User: The target is a thiamine-binding protein domain-containing protein from Synergistales.

Target sequence: MRPLEKTVSCELAFLPVGEGDYGAAVDEVLAMVKNSGLEYSVGPMSTFLRGGRSDVWRLLSEVDAAMADRCKFVMDIRFSNVCGCE

Starting antibody Fv: VH: QVQLQQSGAELVKPGASVKISCKASGVSPTISYWNWVKQRPGKGLEWIGQILEASGSTNYNGKFKGKATLTADKSSSTAYMQLSSLSSEDSAVYFCARLELKADEKLSEYWGQGTSVTVSS VL: DIQMTQTTSSLSASLGDRVTISCRASQDVKNYLNWYQQKPDGTVKLLIYYASNLHSGVPSRFSGSGSGTDYSLTISNLEQEDIATYFCQQRYSSPRTFGGGTKLEIK

A model of the two together, with the target as the first chain:
């Protein structure tokens, strides 16, 4: 049995930099989000994520690890547990 | 096209451990996860967990934590699942499946042939 | 855990028929719903992902539909090779869970 995790939210902007196919890199990250089991919403400037604290951090770490050898990037992360989110 | 070959059937005693391998050929240089699934006779399918090939990051079905350990070797395109402290309830066919994520929200997923594990007293 | 229910465990139909297999989730799975085919020899293949996308190499007589909690797999122009058990799976939430399966037999 696992204790209940608090629900958290995150805004993720994955920003490829330098030379390369930025569209493919963004698409790959979106595919990882869709495989994560998190609630998500793709916005015009970022992707909103919501779920258990450990699941959100797992996804963020997986994106970093998977993309490390595929492109240079910036990950812009806004993480929140405010308002007693469940 | 991706093809997966799993290691052969296992007949083992209670309390032992087994390690099942799953080797892929025809793989793409893309983001890949390995999934493992259990099927007992006359029962449906149970998801055991997944592992990200690039990092070894795992996500387990809580029912299988402490029972199953997933690892992967990306240089050989091979995934492993170790099952520990075997009991009769672990007698099943175990499948690996390789999920390859592609651009344009496309994906591919292929399954191995299954590995039968029989735990007998 | 999200429970996936396939209320029809067994289904008989004739060659050339159109059959529909249903799957219900205990909560909205946001179209993260796959369909799998398991042949009598035990081999498993992905048919449909994300509720309605046809996996590569799958004949077009297979189609998926639905949203929210209710999903369906439709097989048109049923062929002998379609004898199998069909499973739905949700991938929205961990643990990923399967329906109990629907065994399709040809009369």
């Amino acid at each position: 049995m696992r204790p209940l995790e608090k629900t958290v939210s995150c805004e993720l902007a994955f920003l490829p930099v330098g030379e390369g196919d930025y569209g493919a890199a963004v698409d790959e990250v979106l595919a990882m989000v869709k495989n994560s089991g998190l609630e998500y919403s793709v916005g015009p400037m970022s992707t909103f994520l919501r779920g258990g604290r450990s699941d959100v951090w797992r996804l963020l770490s997986e994106v970093d690890a998977a993309m490390a050898d595929r492109c240079k990037f910036v990950m812009d992360i806004r993480f929140s547990n405010v308002c007693g989110c469940e | 096209q991706v093809q997966l070959q799993q290691s052969g059937a296992e007949l083992v005693k209670p309390g032992a451990s087994v390690k099942i391998s799953c080797k892929a050929s025809g793989v793409s240089p893309t983001i890949s996860y390995w999934n493992w699934v259990k099927q007992r006779p006359g029962k449906g399918l149970e998801w055991i967990g997944q592992i990200l090939e690039a990092s070894g990051s795992t996500n387990y079905n809580g029912k299988f934590k402490g029972k199953a350990t997933l690892t992967a070797d990306k240089s050989s395109s091979t995934a492993y699942m170790q099952l520990s402290s075997l009991s009769s309830e672990d007698s099943a066919v175990y499948f690996c499946a390789r999920l390859e994520l592609k651009a344009d929200e496309k994906l591919s997923e292929y399954w191995g042939q299954g590995t039968s594990v029989t735990v007998s007293s | 855990d999200i429970q996936m229910t396939q209320t029809t465990s067994s289904l008989s139909a004739s060659l050339g028929d159109r059959v529909t297999i249903s799957c219900r989730a205990s909560q909205d799975v946001k179209n993260y719903l796959n369909w799998y085919q398991q042949k009598p020899d035990g081999t498993v293949k992905l048919l449909i992902y994300y509720a309605s996308n046809l996996h590569s190499g799958v004949p077009s007589r297979f189609s998926g539909s639905g949203s929210g909690t209710d999903y369906s797999l439709t097989i048109s122009n049923l062929e002998q090779e379609d004898i199998a058990t069909y499973f739905c799976q949700q991938r929205y939430s961990s643990p990923r869970t399967f329906g109990g399966g629907t065994k399709l037999e040809i009369k």

Reply: All structures and binding effects here are computed, not measured.

User: Numbering each chain sequentially, what does VH Asn59Asp/Leu99Phe/Lys102Ser with VL Tyr32Trp do? Asn59 rests against target Arg58, Leu99 and Lys102 graze the target, and Tyr32 contacts its Lys34 and Tyr40.

Reply: Predicted affinity decreases sharply. The mutant has no reliable placement, and no single substitution can be blamed.

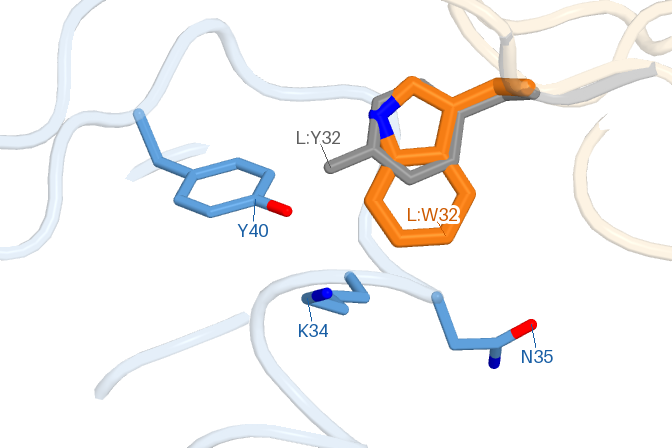
VL Tyr32Trp overlaid on the earlier pose near target Lys34, Asn35 and Tyr40, with the old side chain gray, the new orange and target residues blue. Dashes in these pictures mark polar contacts in a single prediction; the description keeps to bonds found in a majority of the models.

User: And VH Ile31Pro? Ile31, in CDR-H1, lies against target Glu28, Met32 and Ala66.

Reply: Predicted binding is improved, making this the best design so far. Proline touches the same three residues, so it may help by stiffening the loop while keeping nonpolar contact.

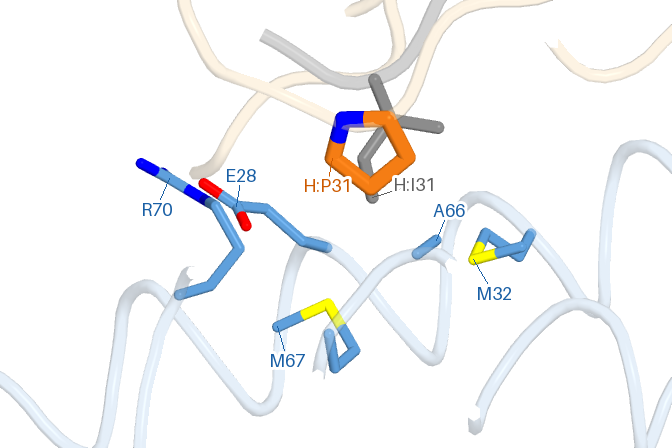
VH Ile31Pro near target Glu28, Met32 and Ala66.

User: What about VH Lys102Asp in CDR-H3? The lysine skims target Asp27, Glu28 and Ala31.

Reply: The predicted effect is strongly negative, leaving no dependable pose. Aspartate is probably repelled by the two acidic target residues.

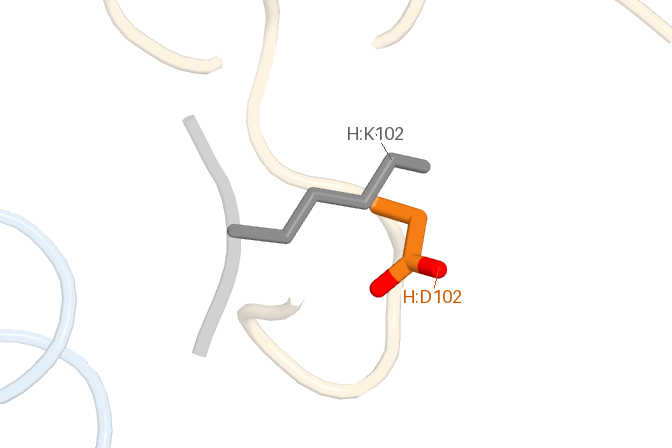
VH Lys102Asp overlaid on the earlier pose, with no target residue close enough to draw.

User: How does VH Tyr33Lys/Ser55Tyr with VL Tyr92Phe/Ser94Ile fare? Tyr33 hydrogen-bonds to target Glu62; the others make only glancing contact.

Reply: It is expected to be a much weaker binder, and its placement is uncertain. Losing Tyr33 is a plausible cause, though not isolated here.

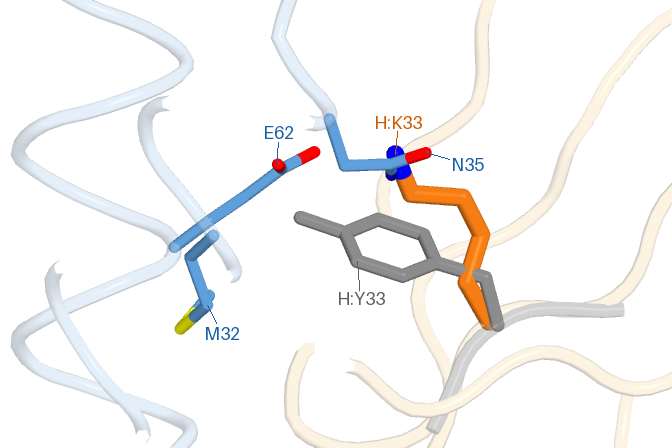
VH Tyr33Lys overlaid on the earlier pose near target Met32, Asn35 and Glu62.

User: Consider VH Thr30Tyr/Pro31Trp/Tyr33Asp/Thr58Trp. Thr30 meets target Glu28, Pro31 the Met32 patch and Tyr33 Glu62, while Thr58 brushes target Arg58.

Reply: Predicted binding is greatly reduced, with no trustworthy pose. The large rings may crowd the interface, and Asp33 would face the like-charged target Glu62.

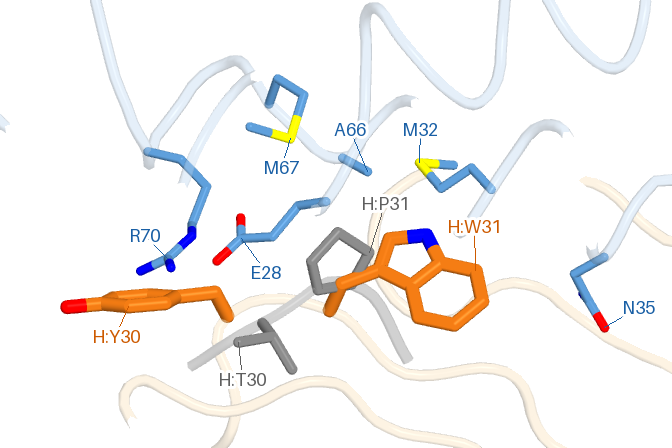
VH Pro31Trp/Thr30Tyr overlaid on the earlier pose near target Glu28, Met32 and Ala66.

User: What about VH Thr30Arg/Lys102Gly? Both old residues sit by target Glu28, Lys102 only loosely.

Reply: Predicted affinity increases, and both substitutions are kept. Arg30 lies against Glu28, and VH Ala103 now meets target Asp27. VH Asp104 no longer sits unfavorably close to Asp27, although VH Glu105 loses its salt bridge to target Lys34. Glycine may let CDR-H3 resettle, but the pair shares the credit.

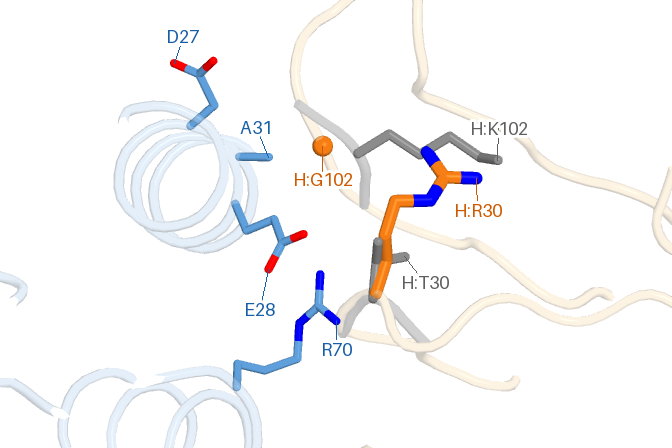
VH Thr30Arg/Lys102Gly near target Asp27, Glu28 and Ala31.

User: And VH Leu52Ala/Ser55Ala/Thr58Ala with VL Tyr32Asp? Leu52 contacts target Glu62, Ser55 and Thr58 graze Ala65 and Arg58, and Tyr32 engages the target's Lys34 and Tyr40.

Reply: This is predicted to boost binding and becomes the best design so far. Ala52 and Ala55 touch Glu62, and VH Ala54 reaches target Ala65, suggesting that smaller side chains let CDR-H2 approach the helix. VL Asp32 only skims Lys34, so the tyrosine's contacts appear dispensable.

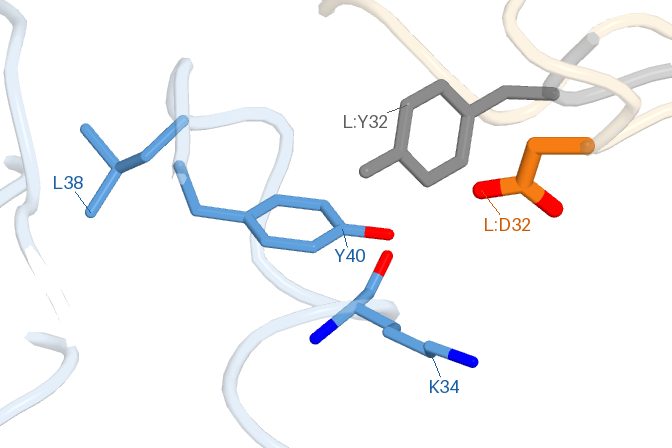
VL Tyr32Asp near target Lys34, Leu38 and Tyr40.

User: What of VH Pro29Ser/Asp104Lys with VL Tyr92Lys/Arg96Lys? Pro29 and Tyr92 brush target Arg70 and Gly37. Asp104 makes a backbone hydrogen bond with target Asp27, and Arg96 bonds to target Asn35.

Reply: The predicted effect is positive, so all four carry forward. Ser29 gains a hydrogen bond to Arg70, while the lysines preserve their predecessors' contacts. That bond may contribute, as may a positive charge near Asp27.

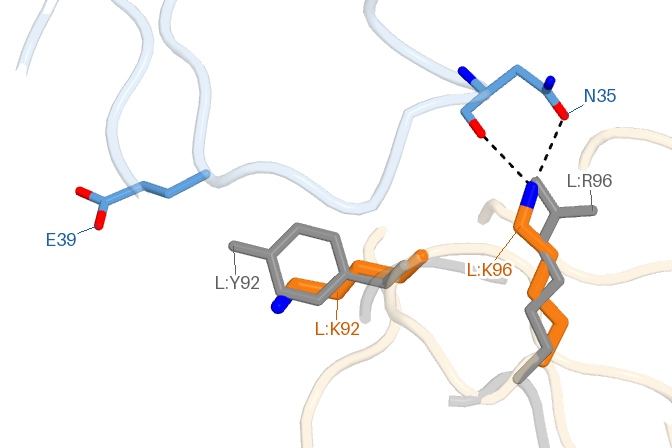
VL Arg96Lys/Tyr92Lys near target Asn35 and Glu39.

User: How about VH Ser29Trp/Arg30Asp/Pro31Phe/Ala58Asp? Ser29 bonds to target Arg70, Pro31 covers the Met32 patch, and the others touch lightly.

Reply: Predicted affinity decreases steeply. Phe31 reaches further, to target Met67 and Arg70, but Trp29 and Asp30 make no lasting contact, and VH Ala54 leaves the target. Added bulk may prop the loops away.

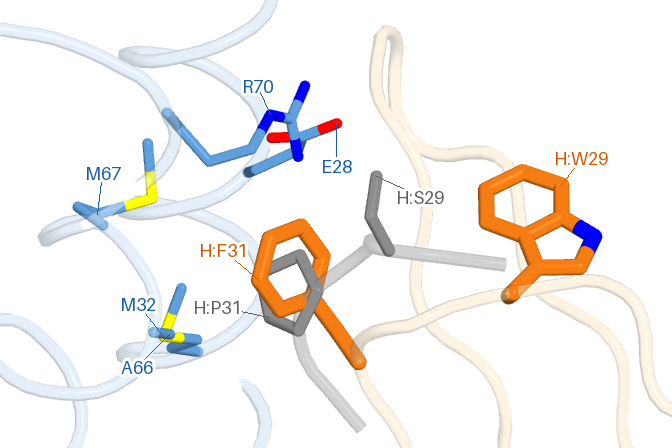
VH Pro31Phe/Ser29Trp near target Met32, Met67 and Arg70.

User: And VH Ala55Asp/Ser57Gly with VL Tyr50Glu/Arg91Pro? On the target, Ala55 touches Glu62, Ser57 bonds to it, Tyr50 rests on Lys34, and Arg91 bonds to Asn35.

Reply: The mutant is expected to be a weaker binder. Asp55 bonds to target Ser61 and the Glu62 backbone, but the other three disengage, and VH Gln50 loses a bond to Asn35. The losses probably outweigh the gains.

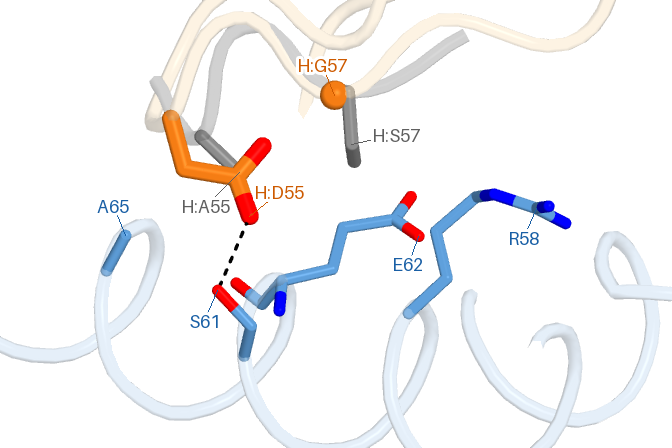
VH Ala55Asp/Ser57Gly near target Arg58, Ser61 and Glu62.

User: What does VH Ser29Thr/Asn59Arg do? Ser29 bonds to target Arg70, and Asn59 lies against target Arg58.

Reply: Predicted binding is essentially unchanged, and neither is kept. Threonine retains the Arg70 bond. Arg59 bonds to the target's Ser36 backbone, a gain perhaps offset by repulsion from Arg58 and the loss of VL Arg91's bond to Asn35.

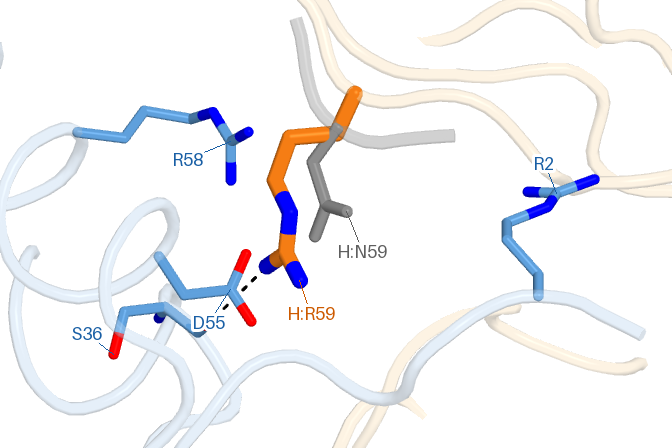
VH Asn59Arg near target Ser36 and Arg58.

User: Consider VH Ala55Tyr/Leu101Tyr. Ala55 contacts target Glu62, and Leu101 sits on target Ala31 and Met32.

Reply: This is predicted to diminish binding. Tyr55 spreads along target Ser61, Glu62 and Ala65. Tyr101 gives up Met32 and bonds to target Asn35, while VH Tyr33 and VL Lys96 each lose an Asn35 contact. The new ring may be displacing existing partners.

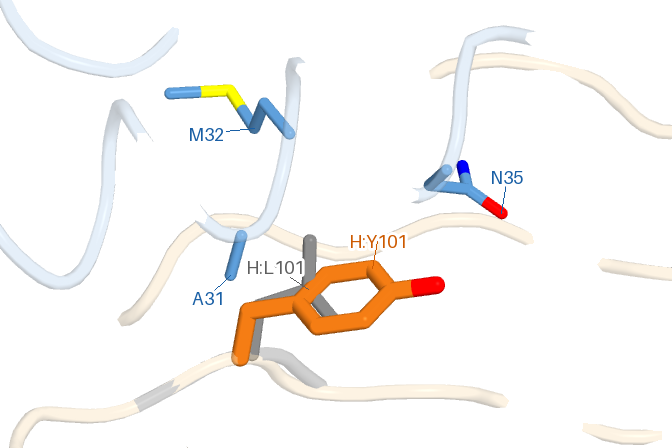
VH Leu101Tyr near target Ala31, Met32 and Asn35.

User: What about VH Pro31Met/Ser57Arg? Pro31 spans target Glu28, Met32 and Ala66; Ser57 touches target Arg58 and bonds to Glu62.

Reply: Predicted binding is reduced. Met31 misses Ala66, Arg57 trades the Glu62 bond for one to target Ser61, and VH Ser29 releases Arg70. The longer side chains seem to fit less snugly.

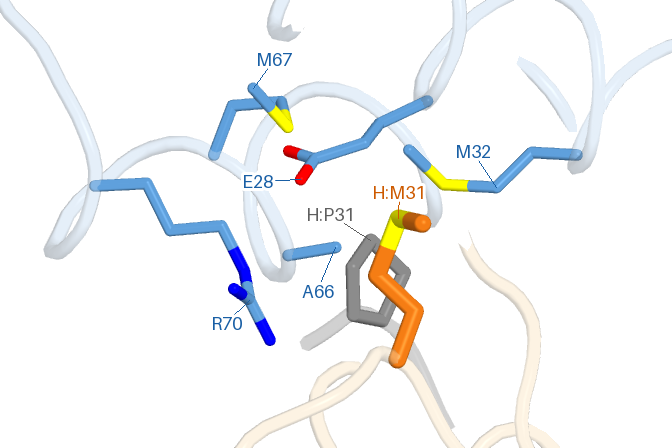
VH Pro31Met near target Glu28, Met32 and Ala66.

User: And VH Arg30Phe/Pro31Gly/Tyr33Phe/Glu105Asp? Arg30 grazes target Glu28 and Arg70, and Pro31 covers the Met32 patch. Tyr33 touches target Met32 and Asn35 and bonds to Glu62, while Glu105 again pairs with target Lys34.

Reply: The predicted effect is heavily negative. Phe30 gains contact and Asp105 keeps the salt bridge, but Gly31 disengages and Phe33, lacking the hydroxyl, only skims the surface. Those two losses are the likeliest causes.

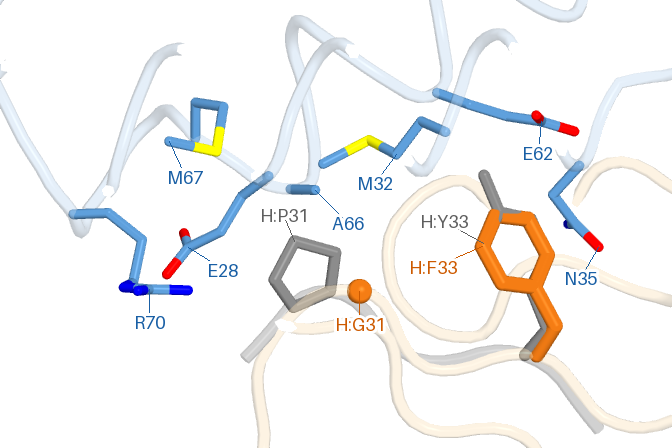
VH Tyr33Phe/Pro31Gly near target Met32, Asn35 and Glu62.

User: What does VH Tyr33Leu do alone? The tyrosine links target Met32, Asn35 and Glu62.

Reply: Predicted affinity decreases markedly. Leucine touches only Asn35, and both VH Gln50 and VL Arg91 lose bonds to that residue. Tyrosine apparently both anchors Glu62 and supports the surrounding network.

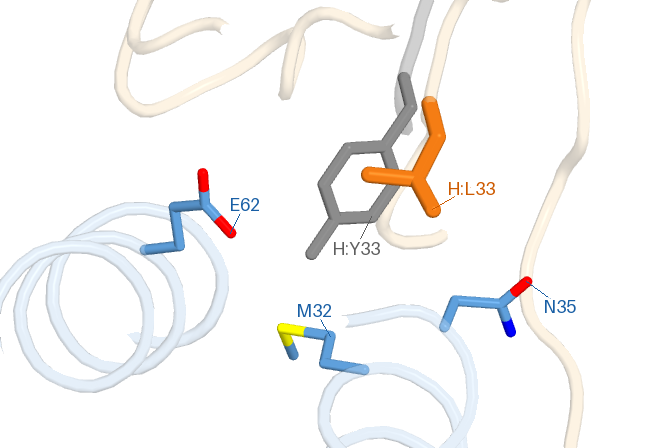
VH Tyr33Leu near target Met32, Asn35 and Glu62.

User: How does VH Ser29Phe/Ala52Phe/Glu105Leu with VL Lys92Arg fare? The old residues meet target Arg70, Glu62, Lys34 and, faintly, Gly37, respectively.

Reply: It is expected to be a far weaker binder. Phe52 and Leu105 add nonpolar contact, and Arg92 bonds to target Tyr40. However, the Arg70 bond, the Lys34 salt bridge and VH Tyr33's bond to Glu62 all vanish, which probably costs more.

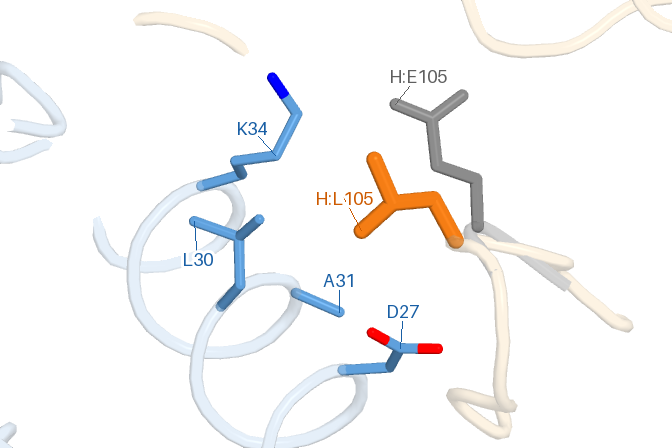
VH Glu105Leu near target Leu30, Ala31 and Lys34.

User: Which design is best overall?

Reply: The one combining VH Pro29Ser/Thr30Arg/Ile31Pro/Leu52Ala/Ser55Ala/Thr58Ala/Lys102Gly/Asp104Lys with VL Tyr32Asp/Tyr92Lys/Arg96Lys. Its predicted binding is far stronger than the starting design's, and its interface is modelled confidently.

Final sequence: VH: QVQLQQSGAELVKPGASVKISCKASGVSSRPSYWNWVKQRPGKGLEWIGQIAEAAGSANYNGKFKGKATLTADKSSSTAYMQLSSLSSEDSAVYFCARLELGAKEKLSEYWGQGTSVTVSS VL: DIQMTQTTSSLSASLGDRVTISCRASQDVKNDLNWYQQKPDGTVKLLIYYASNLHSGVPSRFSGSGSGTDYSLTISNLEQEDIATYFCQQRKSSPKTFGGGTKLEIK

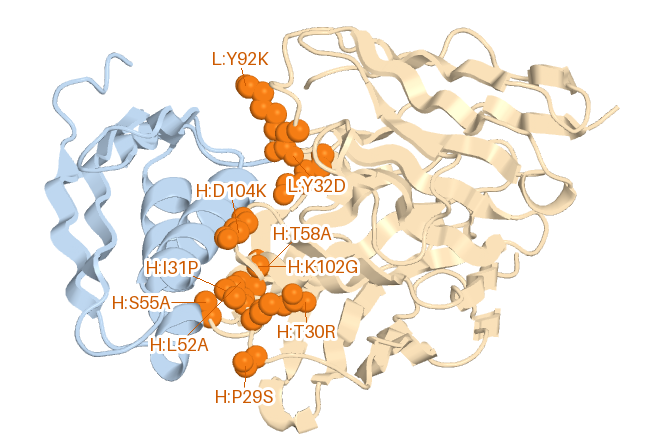
The final complex, with the target pale blue, the binder pale orange and substituted side chains as orange spheres.

User: What does this target want from a binder?

Reply: The predictions favor compact nonpolar residues on the target's helices: VH Pro31 over Met32 and Ala66, VH Leu101 over Ala31 and Met32, and CDR-H2 alanines along Glu62, Ala65 and Ala66. VH Tyr33 looks central, since every mutant replacing it has much weaker predicted binding.

Around this core they favor polar partners: VH Gln50 and VL Arg91 and Lys96 for target Asn35, VH Ser57 for Glu62, a small hydroxyl side chain at VH 29 for Arg70, and an acid at VH 105 for Lys34. Much of this rests on substitutions made in groups.

They disfavor an acid at VH 102, near target Asp27 and Glu28, and bulky additions at VH 29, 31, 52 and 55 that gain contacts at the expense of established ones.